# A nanobody against a cyanobacterial PH domain-containing protein, edit by edit

The surface this nanobody covers is a patch of strands, bordered by loops and short helical stretches, on a PH domain-containing protein from Cyanophyceae. It mixes hydrophobic side chains with charged and polar ones.

Target sequence: MTTHFPQFALNFATGSASFSLSPEAAQQWHKALQILLERLKIRSRQQPQEPVEFRYPTEDFSLEMFCNPNIWAGPHAAKVLVTLKTKVLRLSTEVEFSRLQEDLSQYLESLT

Starting nanobody: EVQLVESGGRLVRTGGSLRLSCAASGSISSFDYVGWFRQAPGKEREVVALINNLIDTTWHADFVKGRFTISRDNAKNTVYLQMNSLKPEDTAVYYCAAIKLYSTDSYWGQGTQVTVSS

This is the structural model for those sequences.
Amino acid sequence: MTTHFPQFALNFATGSASFSLSPEAAQQWHKALQILLERLKIRSRQQPQEPVEFRYPTEDFSLEMFCNPNIWAGPHAAKVLVTLKTKVLRLSTEVEFSRLQEDLSQYLESLT
Amino acid sequence: EVQLVESGGRLVRTGGSLRLSCAASGSISSFDYVGWFRQAPGKEREVVALINNLIDTTWHADFVKGRFTISRDNAKNTVYLQMNSLKPEDTAVYYCAAIKLYSTDSYWGQGTQVTVSS
């Protein structure tokens, strides 16, 4: 525990996970979600979009997010895969894109 | 590097049931997602149900929850869609797809027509 930041709550259908998230990482993650939003708005099979990822490694754990926007009909239906790993634990879950975007926005507002 | 062939689409009355099959020429377990999409005339293609091989879960779109069930048989390299309580709004061409999370490439079948009459 060499770094202490406010806890971010990741909410998914059947639960939540809380972890320290630096303001800088939260901003980068939010930018990745904005890129993902733009790609999700493209709803044509003829214009395939690059997958979006976000990675946040720390000494104590790592956070990864991945989404292939070509799967989903649009932002309201989209899921992202989030993985939290420690030396002894791996948790992976699908999270609603719109919920994650909202939670991260609220987290960033709380830091001001 | 997988070929997907859908079968089982046909005309059925409202309230009826139908089972779609998607036979794969290779291992479907090597993909991150496998599942079913549909496209009605004049509409964009939309995801219906998925198997997520990364976390061993299934997902169903809200418009089919309680009515459709995705499943698979790995020994046969086949994915199924059981469709119950069919509605005219379910009329579409149904496609099977295999997708890797990190790739713009995906593999799609040619589709099978499902028509639900009133």
């Amino acid at each position: 525990m060499t770094t202490h930041f406010p806890q971010f709550a990741l909410n998914f259908a059947t639960g939540s996970a809380s972890f320290s998230l630096s303001p800088e990482a939260a901003q980068q993650w939010h930018k990745a979600l904005q890129i993902l939003l733009e790609r999700l708005k493209i709803r044509s099979r003829q214009q395939p979009q690059e997958p979006v990822e976000f990675r946040y490694p720390t000494e104590d754990f790592s956070l990864e997010m991945f989404c292939n926007p070509n799967i989903w009909a649009g932002p309201h239906a989209a899921k992202v895969l989030v993985t939290l790993k420690t030396k002894v634990l791996r948790l992976s879950t699908e999270v609603e894109f719109s919920r994650l975007q909202e939670d991260l926005s609220q987290y960033l507002e709380s830091l001001t | 590097e997988v070929q997907l062939v859908e079968s089982g689409g046909r005309l059925v009355r409202t309230g009826g049931s139908l089972r779609l099959s998607c036979a794969a020429s290779g291992s479907i377990s090597s993909f991150d997602y496998v599942g079913w999409f549909r496209q009605a005339p004049g509409k964009e293609r939309e995801v219906v149900a998925l198997i997520n091989n990364l976390i061993d879960t299934t997902w169903h779109a809200d418009f089919v929850k309680g009515r459709f069930t995705i499943s698979r048989d790995n020994a046969k390299n086949t994915v199924y869609l059981q469709m119950n309580s069919l509605k005219p709004e379910d009329t579409a061409v149904y496609y099977c797809a295999a997708i890797k999370l990190y790739s713009t490439d995906s593999y799609w079948g040619q589709g099978t027509q499902v028509t639900v009459s009133s």

The binder's CDR3 loop lies along target Phe66, Cys67 and Asn68, while CDR2 covers target Trp72, Lys79, Leu81 and Ser92. Binder Tyr33, in CDR1, and Asn52, in CDR2, both hydrogen-bond to target Glu94. Framework residues Phe37 and Val47 meet target Ile71 and Trp72, respectively.

All structures and effects on binding here are computed, not measured. Each mutant edits the incumbent, the best nanobody so far, and is compared with it.

## p.Ile55Val and p.Thr104Pro

This mutant is much less likely to bind, by the model, and has no reliable placement. In the incumbent, Ile55 rests on target Leu81, Ser92 and Thr93, and Thr104 on target Glu50. Valine shortens one contact and proline constrains the CDR3 backbone, so either could be responsible.

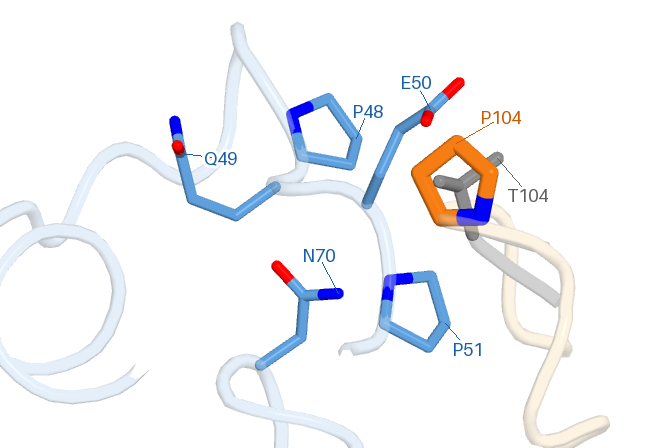
The p.Thr104Pro edit, old side chain gray and new orange, with target residues including Pro48 and Glu50 in blue. In every panel, a dashed line is a polar contact in that particular model; the text goes by what most predictions agree on, which may be fewer bonds.

## p.Lys100Tyr

The model finds this mutant more likely to bind, and it becomes the incumbent. Binder position 100 keeps its backbone hydrogen bond to target Asn68, while binder Thr104 gains contact with target Pro48. Tyrosine adds no contact itself, so it may help by shaping CDR3.

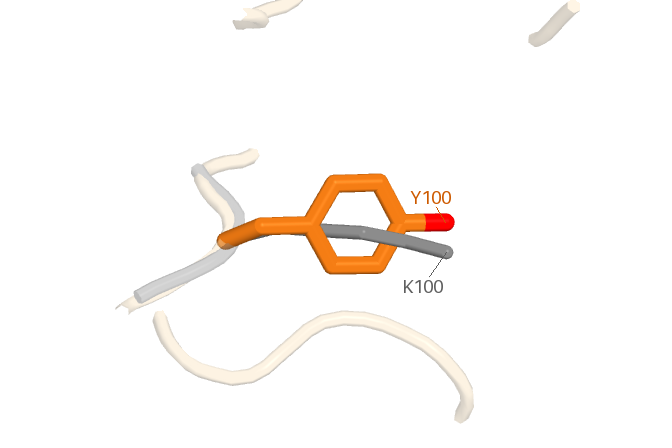
The p.Lys100Tyr edit, with no target residue near enough to draw.

## p.Leu50Phe and p.Asn52Tyr

Predicted binding becomes far less likely, and no clear complex emerges. In the incumbent's CDR2, Leu50 touches target Trp72 and Asn52 hydrogen-bonds to target Glu94. Two aromatic rings may crowd this region or displace that bond.

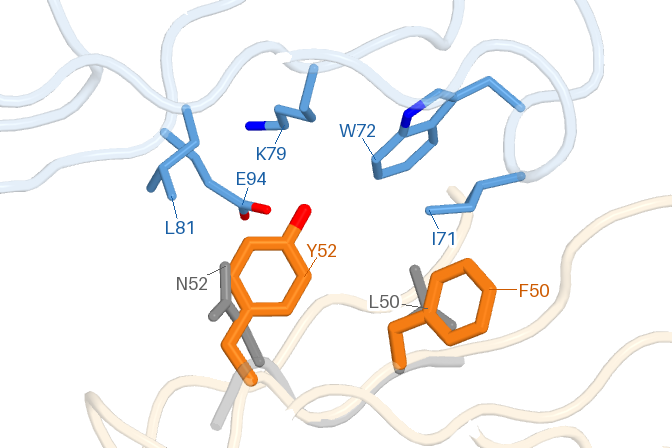
The p.Leu50Phe and p.Asn52Tyr edits overlaid on the incumbent's pose, near target Trp72 and Glu94.

## p.Ile99Val and p.Thr104Arg

This pair is much less likely to bind, according to the model, which cannot position it with confidence. Binder Ile99 normally meets target Ile71, and Thr104 lies against target Pro48 and Glu50. Valine may weaken the hydrophobic contact, or arginine may be too long despite the nearby negative charge.

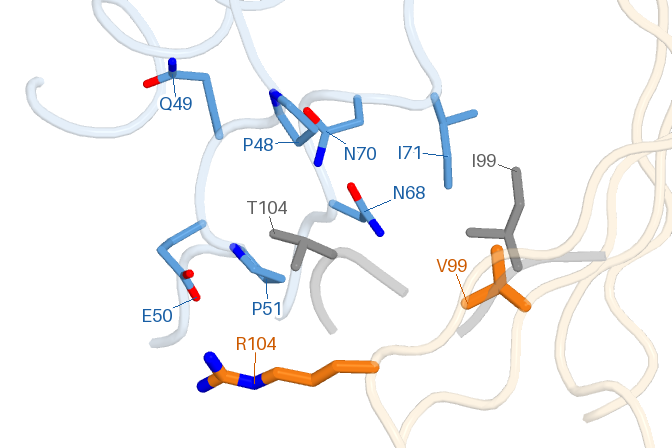
The p.Ile99Val and p.Thr104Arg edits overlaid on the incumbent's pose, near target Pro48, Glu50 and Ile71.

## p.Leu101Phe

This single edit sharply lowers the modelled likelihood of binding and leaves the orientation unresolved. The incumbent's Leu101 sits among target Phe66, Cys67 and Leu81. Phenylalanine is also hydrophobic, so its larger, flat shape is the probable difficulty.

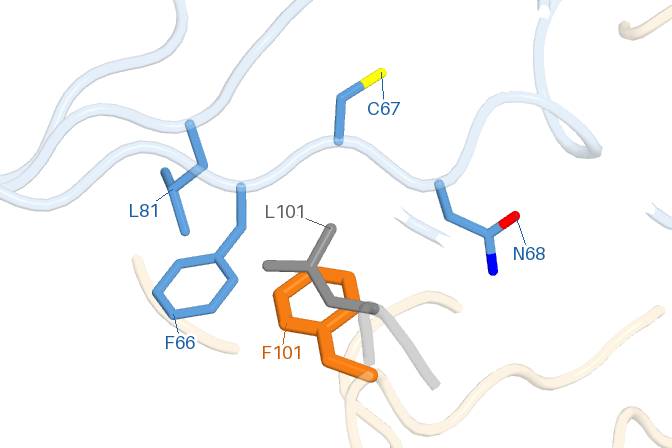
The p.Leu101Phe edit overlaid on the incumbent's pose, near target Phe66, Cys67 and Leu81.

## p.Leu54Glu and p.Ile55Gln

By the model, this mutant is far less likely to bind and lacks a dependable fit. Both original CDR2 residues cover target Leu81, with Ile55 also reaching target Ser92 through Glu94. Burying charged or polar replacements against a leucine probably costs their hydration without compensation.

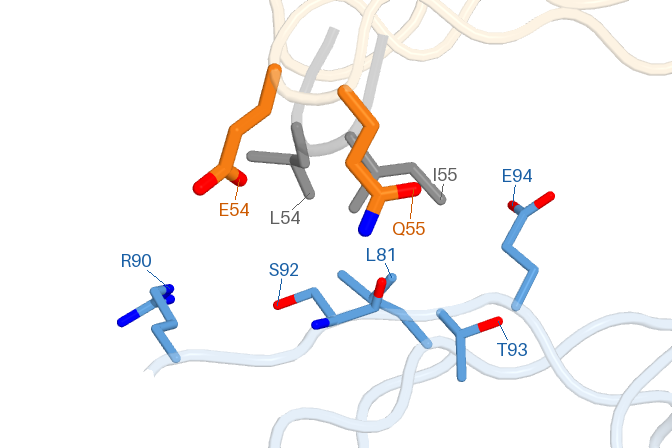
The p.Leu54Glu and p.Ile55Gln edits overlaid on the incumbent's pose, near target Leu81, Ser92 and Glu94.

## p.Thr58Pro and p.Tyr102Arg

Together these make binding more likely in the model, and both are carried forward. Binder position 58 has no steady target contact before or after. Arg102 keeps tyrosine's contact with target Phe66 but brings a like charge near target Arg55, and binder Ile55 loses target Thr93. These contacts do not explain the gain; proline might stiffen CDR2, but its effect is not isolated.

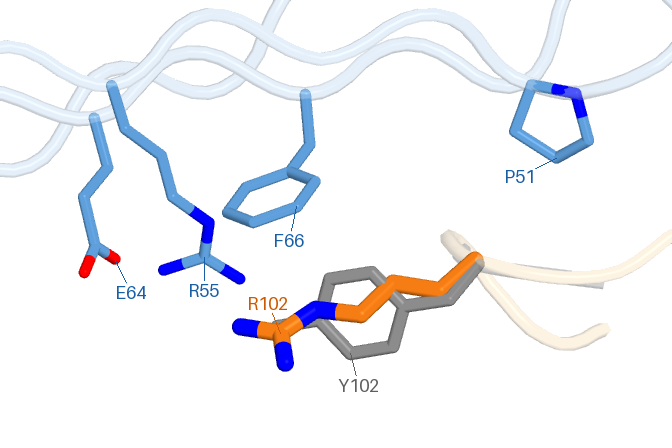
The p.Tyr102Arg edit near target Arg55, Glu64 and Phe66.

## p.Asn52Gly and p.Thr104Ser

The computed chance of binding falls steeply, with no convincing arrangement of the partners. Glycine removes the side chain that bonds to target Glu94, and serine drops a methyl group beside target Pro48 and Glu50. Either loss could matter.

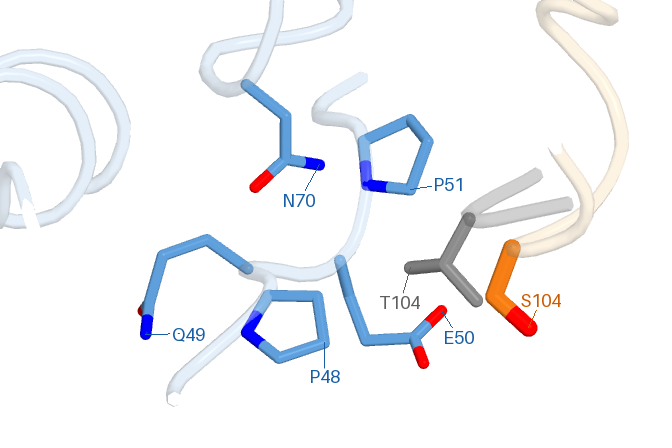
The p.Thr104Ser edit overlaid on the incumbent's pose, near target Pro48 and Glu50.

## p.Tyr33Asn and p.Leu101Ile

The model rates this mutant much less likely to bind and gives it no trustworthy position. Binder Tyr33 touches target Ile71 while bonding to target Glu94, a span probably too long for asparagine. Isoleucine branches closer to the backbone than leucine, which may disturb the fit against target Phe66, Cys67 and Leu81.

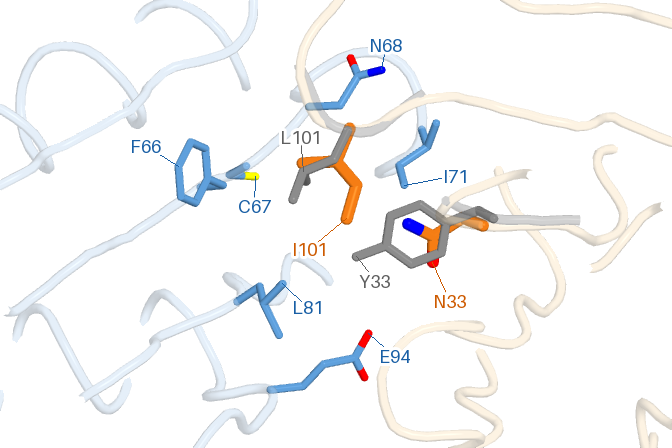
The p.Tyr33Asn and p.Leu101Ile edits near target Phe66, Ile71 and Glu94.

## p.Trp59His and p.Ser103Trp

Binding is predicted to be far less likely. The smaller His59 retains target Trp72 but loses target Lys79. Trp103 preserves the backbone bond to target Asn68, yet binder Leu101 loses target Cys67 and binder Thr104 loses target Glu50. Packing thins in both loops, and neither edit can be singled out.

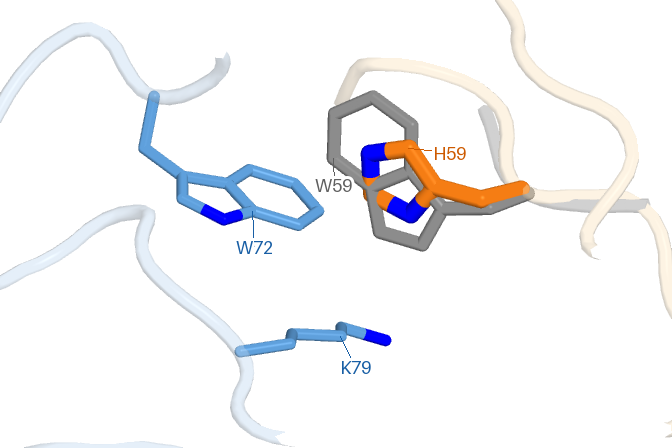
The p.Trp59His edit near target Trp72 and Lys79.

## p.Trp59Tyr and p.Arg102Met

This mutant is more likely to bind, by the model, and takes over as incumbent. Tyr59 keeps both target Trp72 and Lys79. Met102 removes the like charge near target Arg55 and lies across target Pro51, Glu53 and Phe66, although binder Leu101 loses target Leu81. Broader packing and less repulsion plausibly help, but the gain belongs to the pair.

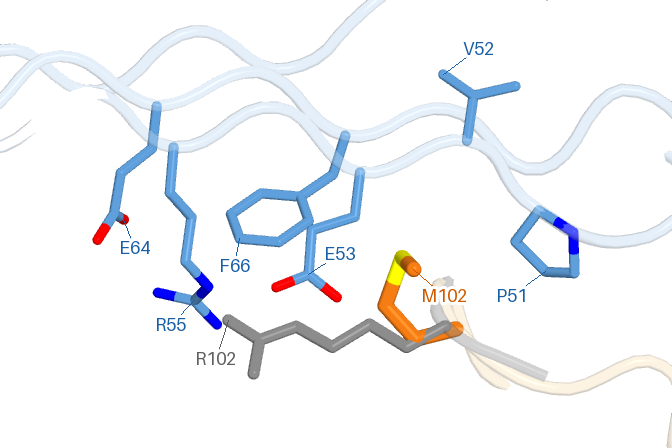
The p.Arg102Met edit near target Pro51, Glu53, Arg55 and Phe66.

## p.Tyr59Phe and p.Tyr100Lys

The model judges this combination less likely to bind. Phe59 still meets target Trp72 and Lys79, Lys100 keeps the backbone bond to target Asn68, and binder Leu101 adds another to the same residue. The contacts do not explain the decline, though it fits the earlier preference for tyrosine at binder position 100. Losing the hydroxyl at 59 may also contribute.

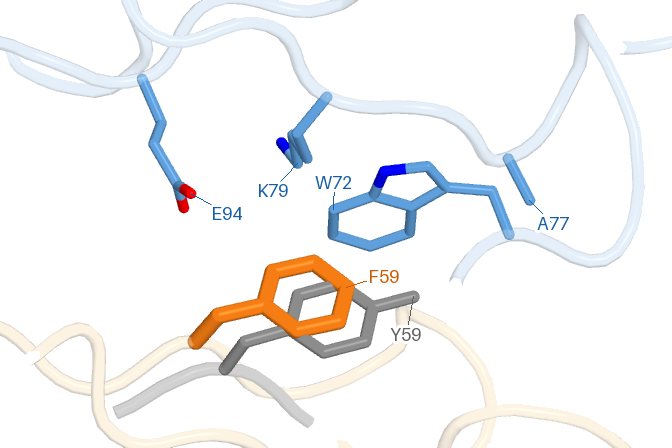
The p.Tyr59Phe edit near target Trp72, Lys79 and Glu94.

## p.Tyr59Trp and p.Asp105Glu

Modelled binding is much less likely, and the complex is poorly defined. The incumbent's Tyr59 lies against target Trp72 and Lys79, whereas its Asp105 has no steady target contact. That makes the larger ring the more direct suspect, though this pair cannot settle the matter.

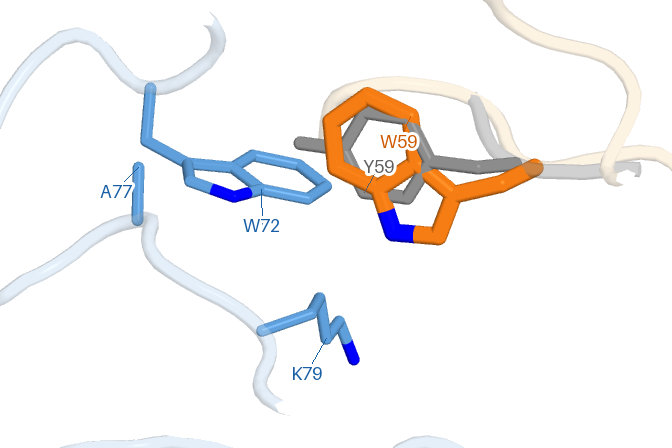
The p.Tyr59Trp edit overlaid on the incumbent's pose, near target Trp72, Ala77 and Lys79.

## p.Tyr59Trp

Alone, this edit also makes binding far less likely in the model, with no reliable placement, so the previous drop does not require p.Asp105Glu. Yet tryptophan contacts target Trp72 and Lys79 in earlier incumbents, which lack Met102. Binder positions 59 and 102 therefore appear interdependent, for reasons the contacts do not reveal.

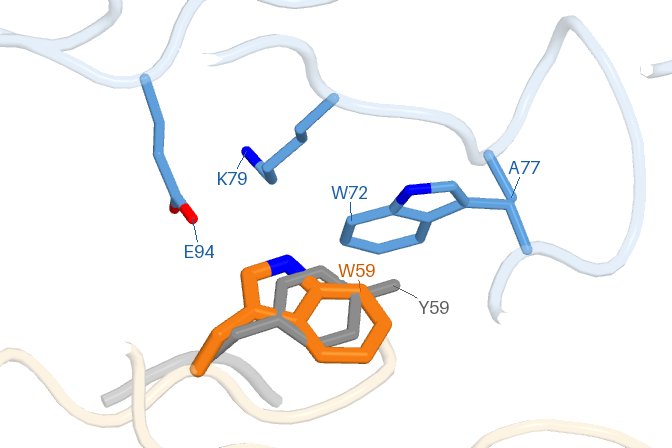
The p.Tyr59Trp edit near target Trp72, Lys79 and Glu94.

## p.Leu50Tyr and p.Met102Tyr

The double tyrosine mutant is much less likely to bind, by the model, and its position is uncertain. Binder Leu50 only grazes target Ile71 and Trp72, but that need not mean there is room for a ring. Replacing Met102 may sacrifice packing on target Pro51 and Glu53. Earlier incumbents accommodate Tyr102, which tentatively points to position 50.

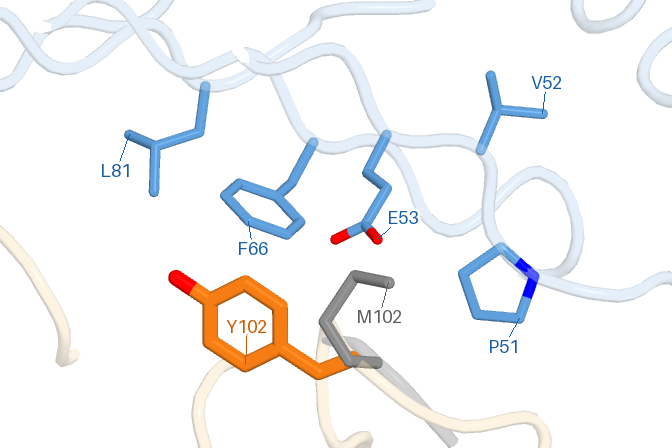
The p.Met102Tyr edit near target Pro51, Glu53 and Phe66.

## p.Tyr33Phe

Removing one hydroxyl makes predicted binding far less likely and leaves no well-defined complex. Phenylalanine retains the ring that meets target Ile71 but cannot hydrogen-bond to target Glu94 through its side chain. This suggests that the bond is an important anchor.

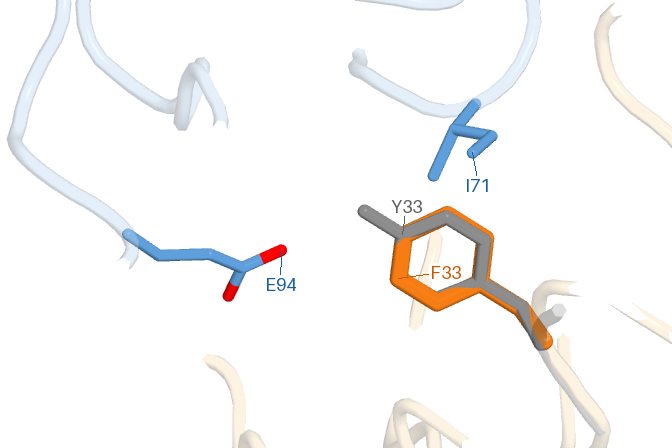
The p.Tyr33Phe edit overlaid on the incumbent's pose, near target Ile71 and Glu94.

## p.Ser103Val

This mutant is about as likely to bind as the incumbent, by the model, and is not carried forward. The bond to target Asn68 uses the binder's backbone, which probably explains the tolerance. Binder Leu101 regains target Leu81, while binder Thr104 trades contact with target Glu50 for a backbone bond to target Asn70.

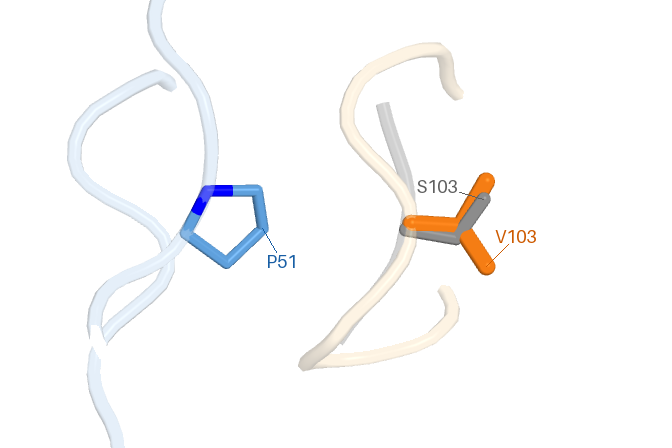
The p.Ser103Val edit near target Pro51.

## p.Leu50Ile and p.Thr104Trp

The model makes this pair much less likely to bind. Ile50 rests on target Trp72, which leucine only brushes, and Trp104 adds target Gln49 to threonine's contacts with Pro48 and Glu50. Binder Leu101 also gains a backbone bond to target Asn68. The added contacts leave the decline unexplained.

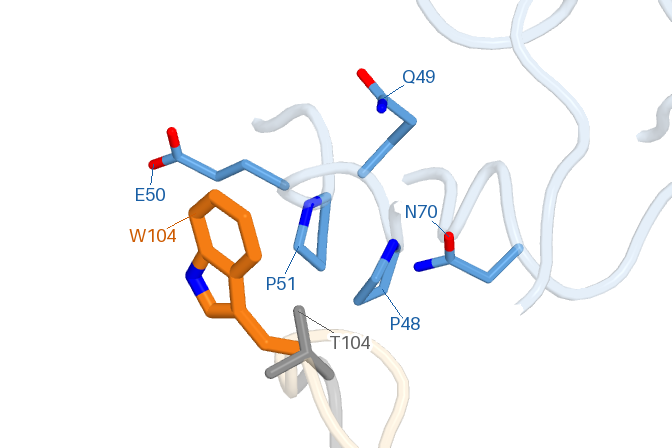
The p.Thr104Trp edit near target Pro48, Gln49 and Glu50.

## p.Met102Ser

With serine here, computed binding is far less likely. It scarcely reaches target Pro51 and Glu53 and loses target Phe66, although binder Leu101 regains target Leu81. Tyrosine, arginine and methionine all reach target Phe66 in successive incumbents, so serine is probably too short.

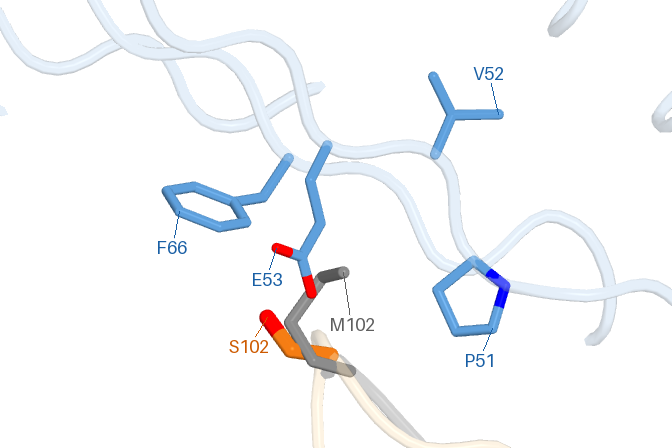
The p.Met102Ser edit near target Pro51, Glu53 and Phe66.

## The final design

The best design carries p.Thr58Pro, p.Trp59Tyr, p.Lys100Tyr and p.Tyr102Met. By the model, it is much more likely to bind than the start, and its predicted interface is moderately confident.

Final nanobody: EVQLVESGGRLVRTGGSLRLSCAASGSISSFDYVGWFRQAPGKEREVVALINNLIDTPYHADFVKGRFTISRDNAKNTVYLQMNSLKPEDTAVYYCAAIYLMSTDSYWGQGTQVTVSS

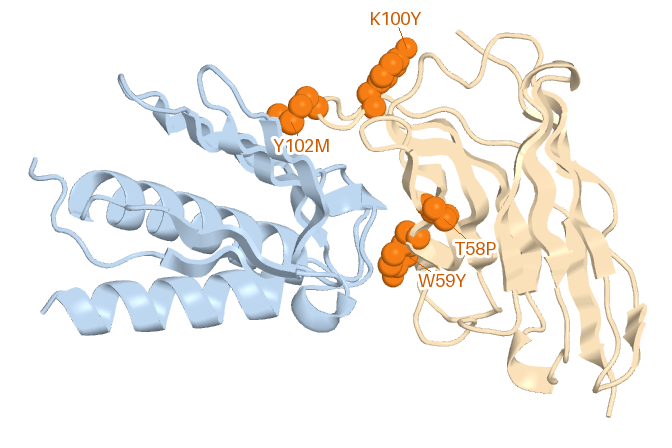
The final complex, target pale blue and binder pale orange, with side chains that differ from the start as orange spheres.

## What this target wants from a binder

The predictions favor hydrogen-bond donors at binder positions 33 and 52, facing target Glu94, with the clearest evidence for the Tyr33 hydroxyl. Around them they favor closely fitted hydrophobic residues: binder Leu101 against target Phe66 and Cys67 and, on evidence from paired edits, binder Ile99 against target Ile71 and binder Leu54 and Ile55 by target Leu81 and Ser92.

Binder position 102 does best with a long, uncharged methionine spanning target Pro51, Glu53 and Phe66, accompanied by binder Tyr59 against target Trp72 and Lys79. Binder positions 100 and 103 hold target Asn68 through the backbone; tyrosine is preferred to lysine at 100, and either serine or valine serves at 103.

In the binder, the predictions argue against phenylalanine at 33 or 101, serine at 102, and Trp59 alongside Met102. Every mutant that alters Leu50 or Thr104 also fares much worse, always with a second edit, so keeping those two is the cautious choice.